Interviewer: A phenylalanine sits on a loop of our target, a type II toxin-antitoxin system PemK/MazF family toxin, beside two glutamates. A helical minibinder of 82 residues is modelled against this site.

The target: MRRPGDVVLAQVQFTDTFEIKKRPVLILFEEFDNIVVAVITSNTKMKGIPLSKEEGAIQDSVIKLNYIFTISAAMISKTLFHLTSKKKQVVITEIKKRLNGLNIE

The starting binder: SSAERNKLILQLLYLLNFLYGLAREGAISRRSVRRIRRSIARNAQRLMSTPRPSPRDKRQVIRAARSIHRELMAARARAAAQ

Computed backbone of the complex, before any changes:
């Protein structure tokens, strides 16, 4: 069963390139008739939450919370690993930080 | 529960990203962006002002999130029909 915190291999189309690729993505939640995911990239120079090979990633990567989209369950090939509780807390903390920024003005 | 609260926080972030995506495409007016952003901020405050929001506050966030999602879906559909 898929659950929030799972890193899965999925076929995804990036809106900026219209390219379809099989990529790791982080499952955030399932609702609104789809699976909501965050992008994971091996370009570690990009801003994001680090995700290491020791944690289960194929290569060192970053989780990007500024690129969130939906996929259908049919697009998921397999589950790669599940985030540690500590890493899940880092993700939630960063999300809360982004939402708190809405209240500054 | 803590898991439910975190799910709702994630939903609000998803809705914010959805909103700004529509704004970048010109699919939603600036007035609507401001209004929906305020609603997201208000509901985020309901969740984050305490580590244990009440069941009532969580239900209010759920209703608001569903309403926002419907509105954003409708805006996307209208833009696609043009």
């Amino acid at each position: 069963m898929r659950r929030p915190g799972d890193v899965v291999l999925a076929q995804v189309q990036f809106t900026d390139t219209f390219e379809i690729k099989k990529r790791p993505v982080l499952i955030l939640f399932e609702e609104f008739d789809n699976i909501v995911v965050a992008v994971i990239t091996s370009n570690t120079k990009m801003k994001g939450i680090p995700l290491s090979k020791e944690e289960g990633a194929i290569q060192d990567s970053v989780i990007k919370l500024n690129y969130i989209f939906t996929i259908s369950a049919a697009m998921i090939s397999k589950t790669l690993f599940h985030l540690t509780s500590k890493k899940k807390q880092v993700v939630i903390t960063e999300i809360k930080k982004r939402l708190n920024g809405l209240n500054i003005e | 529960s803590s898991a439910e609260r975190n799910k709702l926080i994630l939903q609000l972030l998803y809705l914010l990203n959805f909103l700004y995506g529509l704004a970048r495409e010109g699919a939603i007016s600036r007035r609507s962006v401001r209004r929906i952003r305020r609603s997201i901020a208000r509901n985020a405050q309901r969740l984050m002002s305490t580590p244990r929001p009440s069941p009532r506050d969580k239900r209010q966030v759920i209703r608001a999130a569903r309403s926002i999602h419907r509105e954003l879906m409708a805006a996307r559909a209208r833009a696609a029909a043009q």

Designer: All structures and binding outcomes here are computed, not measured. Each trial makes substitutions in the incumbent, the best binder so far, and is compared with it.

Interviewer: Binder Gln11, in helix 1, touches target Phe29 and that loop residue, Phe32, and hydrogen-bonds to Glu31. Would Q11M make a stronger or weaker binder?

Designer: Stronger, by prediction, so it becomes the incumbent. Met11 lies against all three, and binder Arg66 gains a salt bridge to Glu31. A flexible, nonpolar side chain probably suits the two rings.

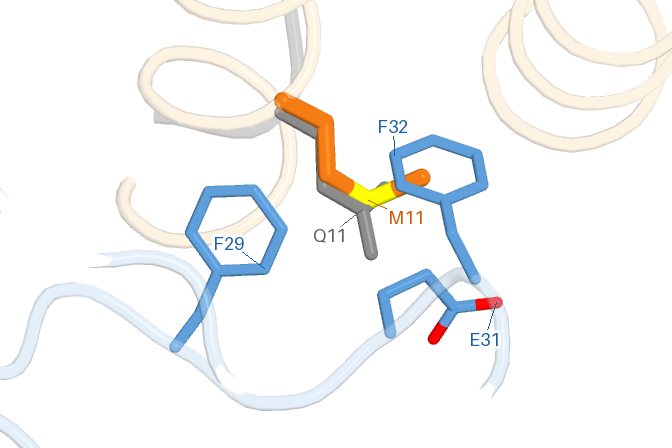
Q11M beside target Phe29, Glu31 and Phe32, with the old side chain gray, the new orange and the target blue. Throughout, dashed lines are the polar contacts of just the one model drawn; a bond that most other predictions lack is treated as absent in the text.

Interviewer: Binder Tyr14 touches target Phe29, Phe32, Val36, Ile68 and Thr70, while His69 in binder helix 3 meets Phe32. What do Y14H and H69V do to affinity?

Designer: They lower predicted affinity sharply. No reliable pose emerges, and I cannot separate their effects.

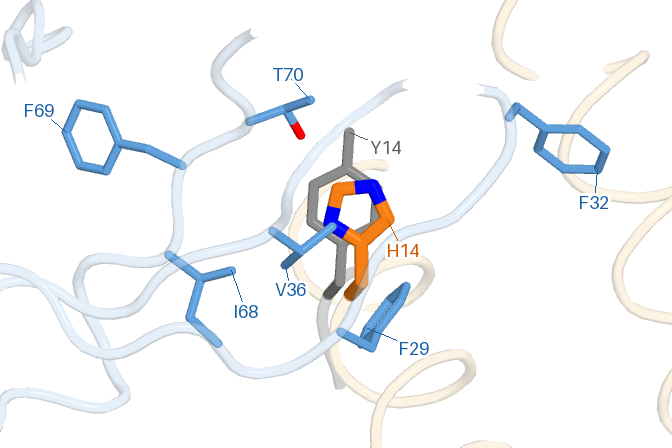
Y14H among target Phe29, Phe32, Val36 and Ile68.

Interviewer: Binder Asn6, in helix 1, rests on target Ile92. Could N6F weaken the interaction?

Designer: Yes, the predicted loss is large. The ring may be too bulky, but the pose is too uncertain to tell.

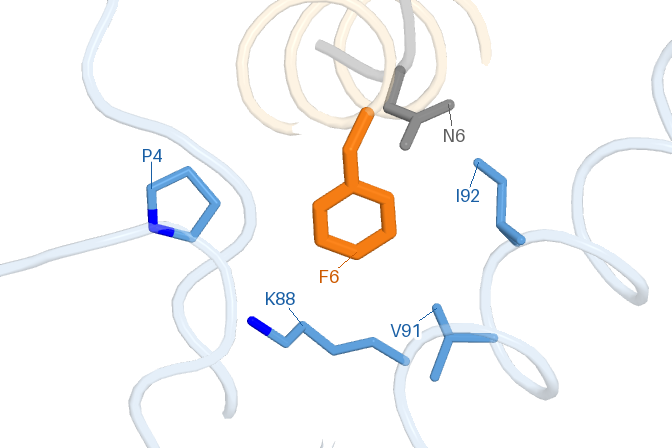
N6F near target Pro4, Lys88, Val91 and Ile92.

Interviewer: Binder Ala41, in helix 2, touches target Leu102. I only have budget for improvements. Does A41L qualify?

Designer: It doesn't; predicted binding falls steeply. Leucine still reaches Leu102, but the binder shifts and its Leu12 leaves target Leu99, suggesting there is little spare room.

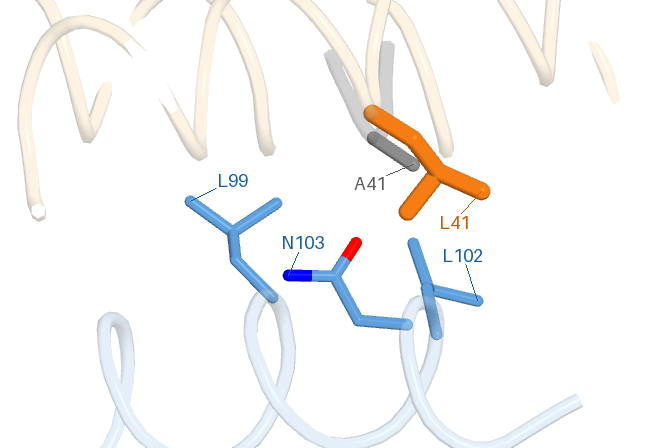
A41L near target Leu99, Leu102 and Asn103.

Interviewer: Back in helix 1, binder Tyr14 spans the target's strands and loop. Is Y14V stronger or weaker?

Designer: Much weaker, as modelled. Valine keeps only target Phe29 and Val36, and seems too short to cover the patch.

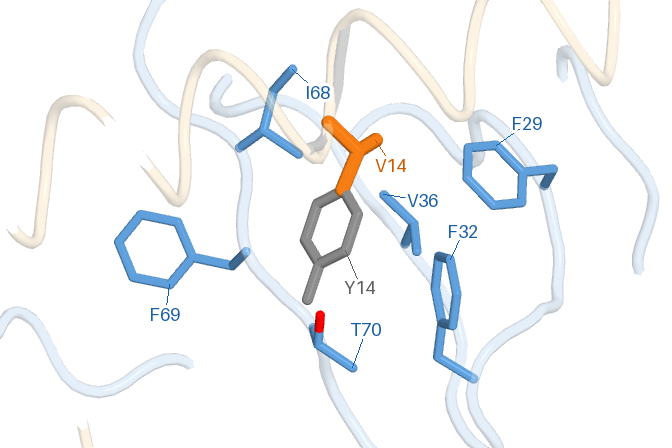
Y14V among target Phe29, Phe32, Val36 and Ile68.

Interviewer: Binder Lys7 touches target Phe29, hydrogen-bonds to the Glu30 backbone and forms a salt bridge with Glu31. What does K7N do to affinity?

Designer: It greatly lowers computed affinity, leaving no trustworthy pose. Asparagine presumably lacks the reach and charge for this acidic strand.

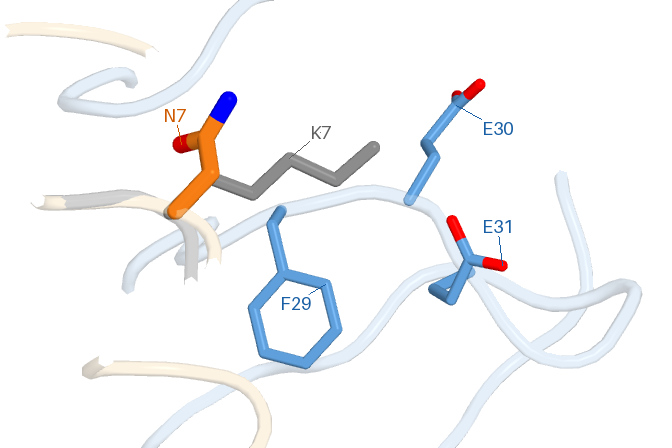
K7N beside target Phe29, Glu30 and Glu31.

Interviewer: Binder Leu15 leans on target Phe32. Could L15F weaken binding?

Designer: Yes, severely, in the prediction. The new ring touches Phe32, but binder Tyr14 loses that contact and Arg66 its salt bridge. The bulk may disturb its neighbours.

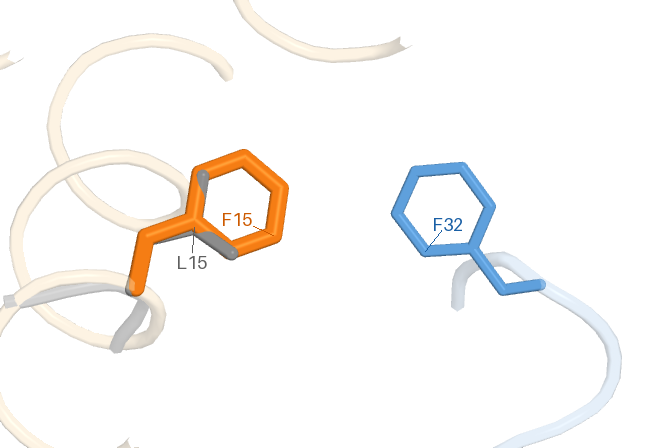
L15F beside target Phe32.

Interviewer: Y14I replaces the binder's ring over the strands, and A41M its small contact with target Leu102. Does the pair earn my budget?

Designer: No; expected binding drops heavily, with no dependable pose. Given the earlier trials at these positions, either could be responsible.

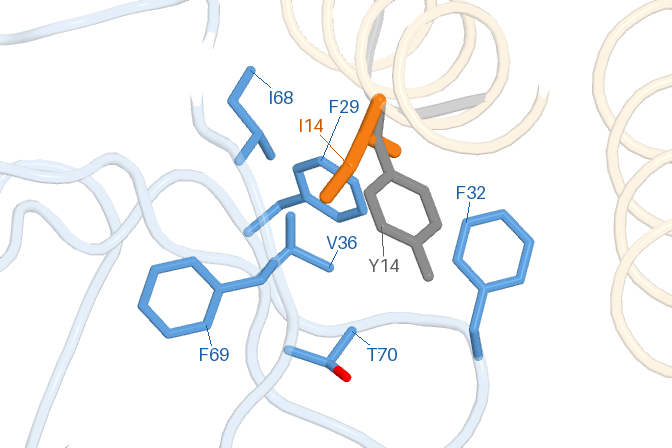
Y14I, laid onto the earlier design's pose, near target Phe29, Val36 and Ile68.

Interviewer: In helix 1, binder Leu13 touches target Ile68, Ile95 and Arg98, and binder Asn17 touches target Asn66. Stronger or weaker with L13V and N17A?

Designer: Far weaker, by prediction, and the binder cannot be placed reliably. Shortening both may leave gaps, though neither substitution is isolated.

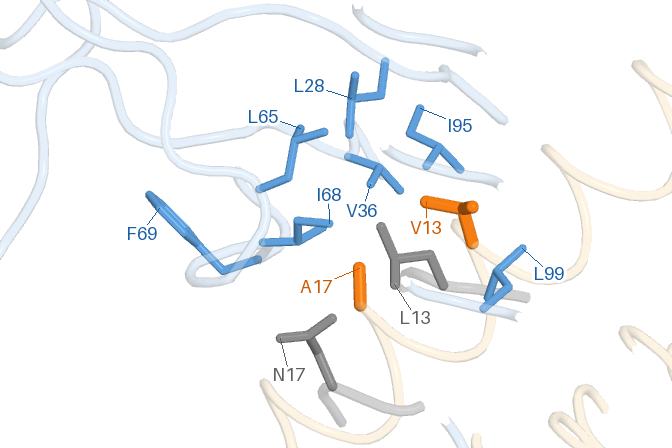
L13V and N17A near target Leu65, Ile68 and Ile95.

Interviewer: Binder Lys7 holds target Glu30 and Glu31. What does K7R do to affinity?

Designer: It lowers predicted affinity. Arginine keeps the hydrogen bond and salt bridge but no longer nestles against Glu31, so shape seems to matter alongside charge.

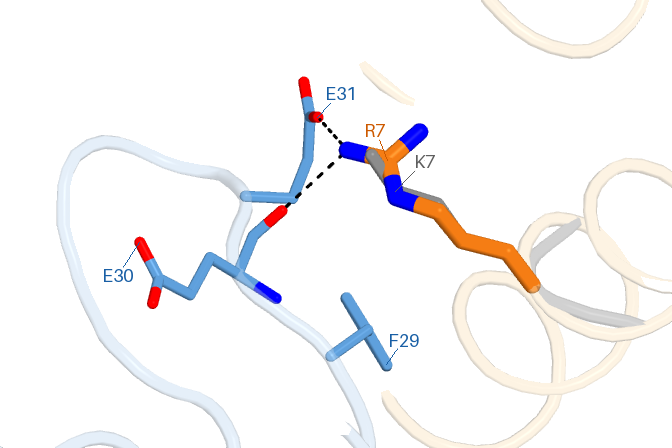
K7R beside target Phe29, Glu30 and Glu31.

Interviewer: Binder Ala65, in helix 3, grazes target Phe32. Could A65S weaken the interaction?

Designer: Unlikely; predicted binding stays similar, and the incumbent stands. Serine also just brushes the ring, probably too lightly to matter.

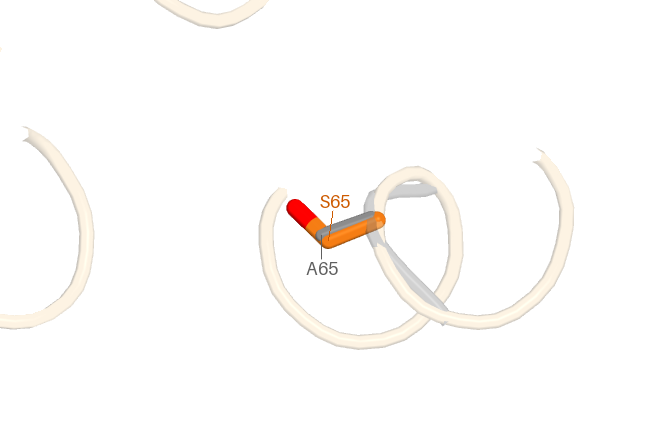
A65S, with no target residue close enough to draw.

Interviewer: K7R changes the binder's link to target Glu31, and Y20E replaces a helix 1 tyrosine that skims target Leu102. Do they qualify together?

Designer: They don't; computed binding goes down. Arg7 keeps its polar bonds but loses its packing, and Glu20 finds no steady partner. K7R alone could explain the decline.

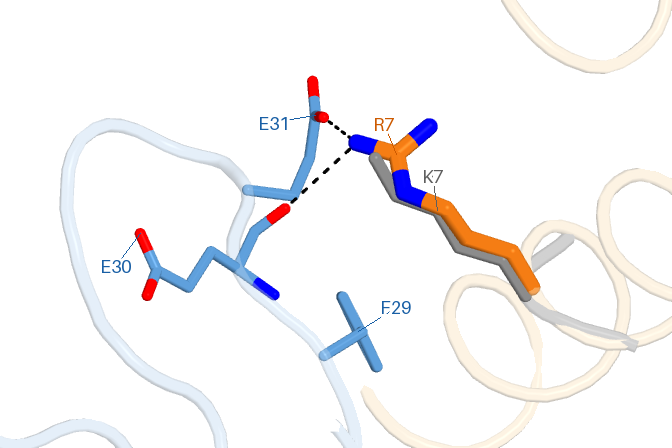
K7R near target Phe29, Glu30 and Glu31.

Interviewer: Binder Met11 lies against target Phe29, Glu31 and Phe32. Would you call M11Y stronger or weaker?

Designer: Much weaker, as predicted. Tyr11 keeps Phe29 and Glu31, but it and binder Tyr14 and Leu15 all lose Phe32. A rigid ring apparently fits less well than methionine.

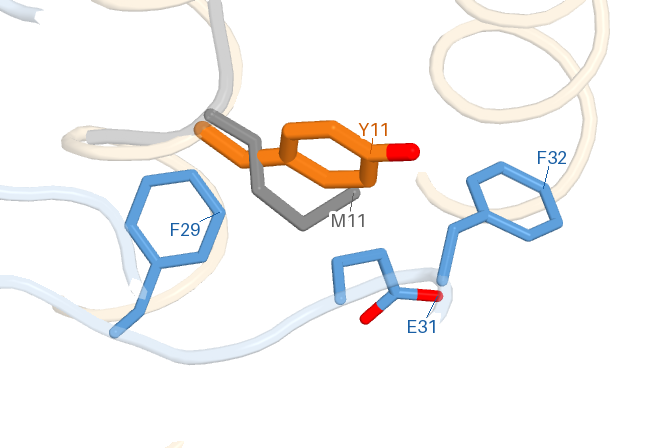
M11Y beside target Phe29, Glu31 and Phe32.

Interviewer: Binder Ile9 meets Ile92, Ile95 and Lys96 on the target's helix. What does I9L do to affinity?

Designer: It raises predicted affinity and joins Q11M in the incumbent. Leu9 touches target Lys96 and Leu99, and binder Asn17 regains target Ile68. Branching farther from the backbone may fit this surface better.

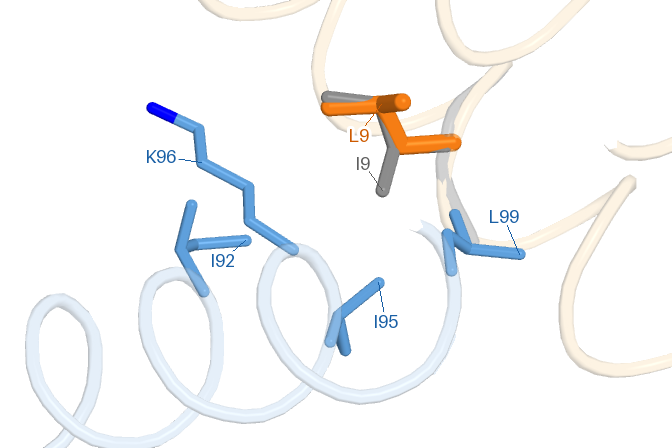
I9L beside target Ile92, Ile95, Lys96 and Leu99.

Interviewer: Binder Asn6 touches target Ile92, and binder Leu16 touches target Leu102. Could N6W with L16W weaken binding?

Designer: Yes, a large loss is expected. Trp6 adds target Pro4, Lys88, Val91 and a hydrogen bond to the Leu28 backbone, while Trp16 keeps Leu102. Binder Leu15 and Asn17 each lose a contact, but that hardly explains the drop.

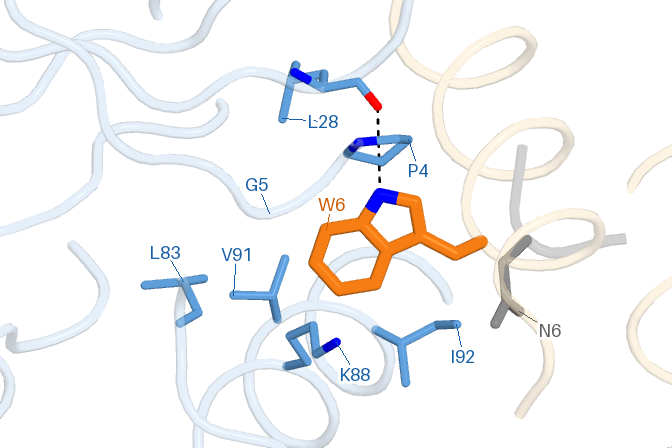
N6W among target Pro4, Leu28, Lys88, Val91 and Ile92.

Interviewer: Binder Leu10 touches target Leu28, Phe29 and Ile95, while Ile62, in binder helix 3, has no steady target contact. Do L10A and I62R make my budget?

Designer: They do; predicted binding rises greatly, and both enter the incumbent. Ala10 keeps only Phe29, and Arg62 forms a salt bridge with target Glu31. Added charge, relieved crowding or both could be responsible.

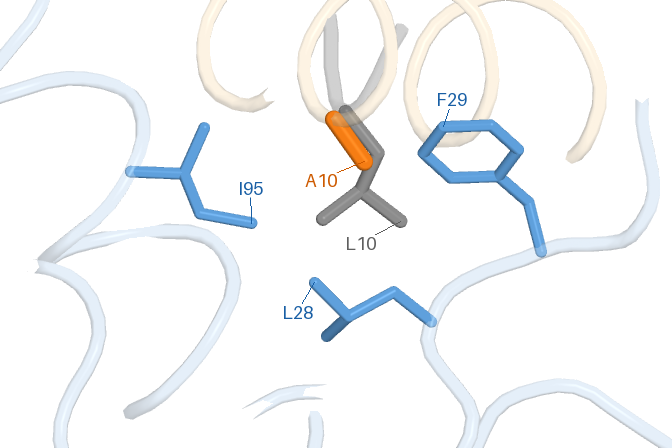
L10A near target Leu28, Phe29 and Ile95.

Interviewer: Binder Ala44, in helix 2, sits against target Leu99. Stronger or weaker with A44D?

Designer: Far weaker in the prediction, with no convincing pose. Pressing a charge against leucine is probably costly.

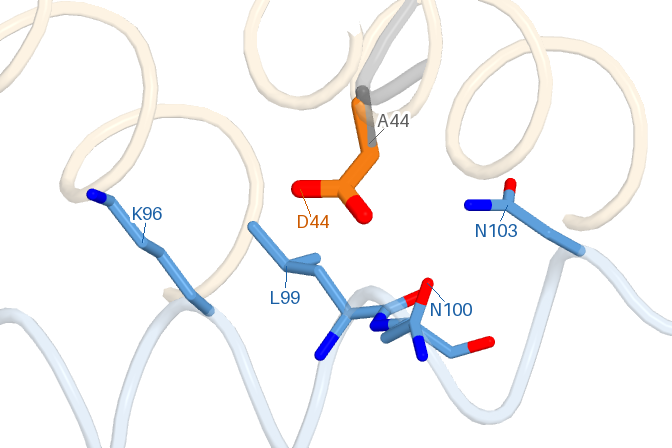
A44D, laid onto the earlier design's pose, near target Lys96, Leu99 and Asn100.

Interviewer: Binder Tyr14 still covers the patch from target Phe32 to Thr70. What does Y14I alone do?

Designer: It sharply lowers modelled affinity. Isoleucine keeps target Phe29, Val36 and Ile68 but misses Phe32 and Thr70. As with valine, being nonpolar seems insufficient without tyrosine's reach.

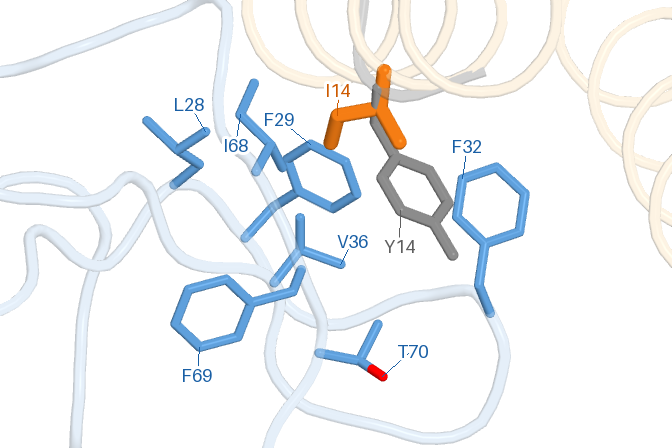
Y14I among target Phe29, Phe32, Val36, Ile68 and Thr70.

Interviewer: Binder Arg5 sits near target Lys96, another positive charge. Could R5K weaken the interaction?

Designer: Unlikely; computed binding holds steady, and the incumbent keeps arginine. Lysine leaves the like charges close, so any repulsion presumably remains.

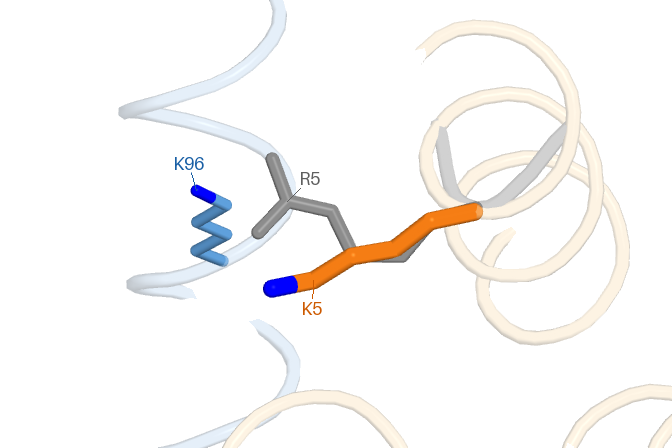
R5K beside target Lys96.

Interviewer: Which design ranks best overall?

Designer: The one carrying I9L, L10A, Q11M and I62R. It is predicted to bind far better than the start, with a confidently modelled interface.

Its sequence: SSAERNKLLAMLLYLLNFLYGLAREGAISRRSVRRIRRSIARNAQRLMSTPRPSPRDKRQVRRAARSIHRELMAARARAAAQ

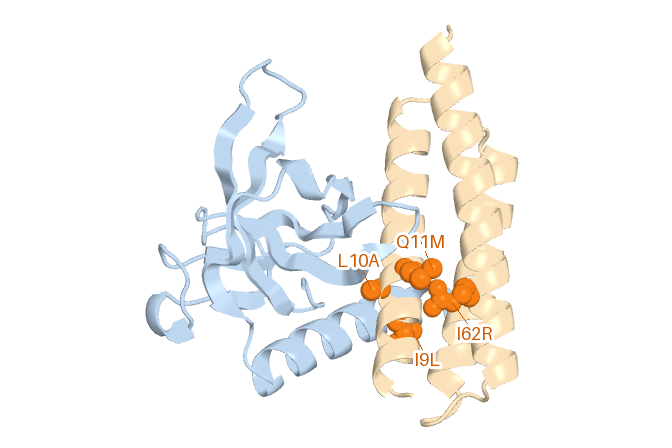
The final complex, with the target pale blue, the binder pale orange and side chains that differ from the start as orange spheres.

Interviewer: So what does this target want from a binder?

Designer: The predictions favor an interface carried by helix 1. Tyrosine at binder position 14 spans the target's strands and Phe32, with flexible methionine at 11 beside it. Leucines at 9, 12, 13 and 16 meet the target's helix. Around target Glu31 they favor positive charge: lysine at 7, supported by arginines at 66 and 62, the latter assessed only together with alanine at 10. On helix 2, they favor small alanines at 41 and 44, facing target Leu102 and Leu99.

They disfavor shrinking binder Tyr14, exchanging Lys7 even for arginine, adding bulk at 41 or negative charge at 44, and placing aromatic rings at 6, 11 or 15.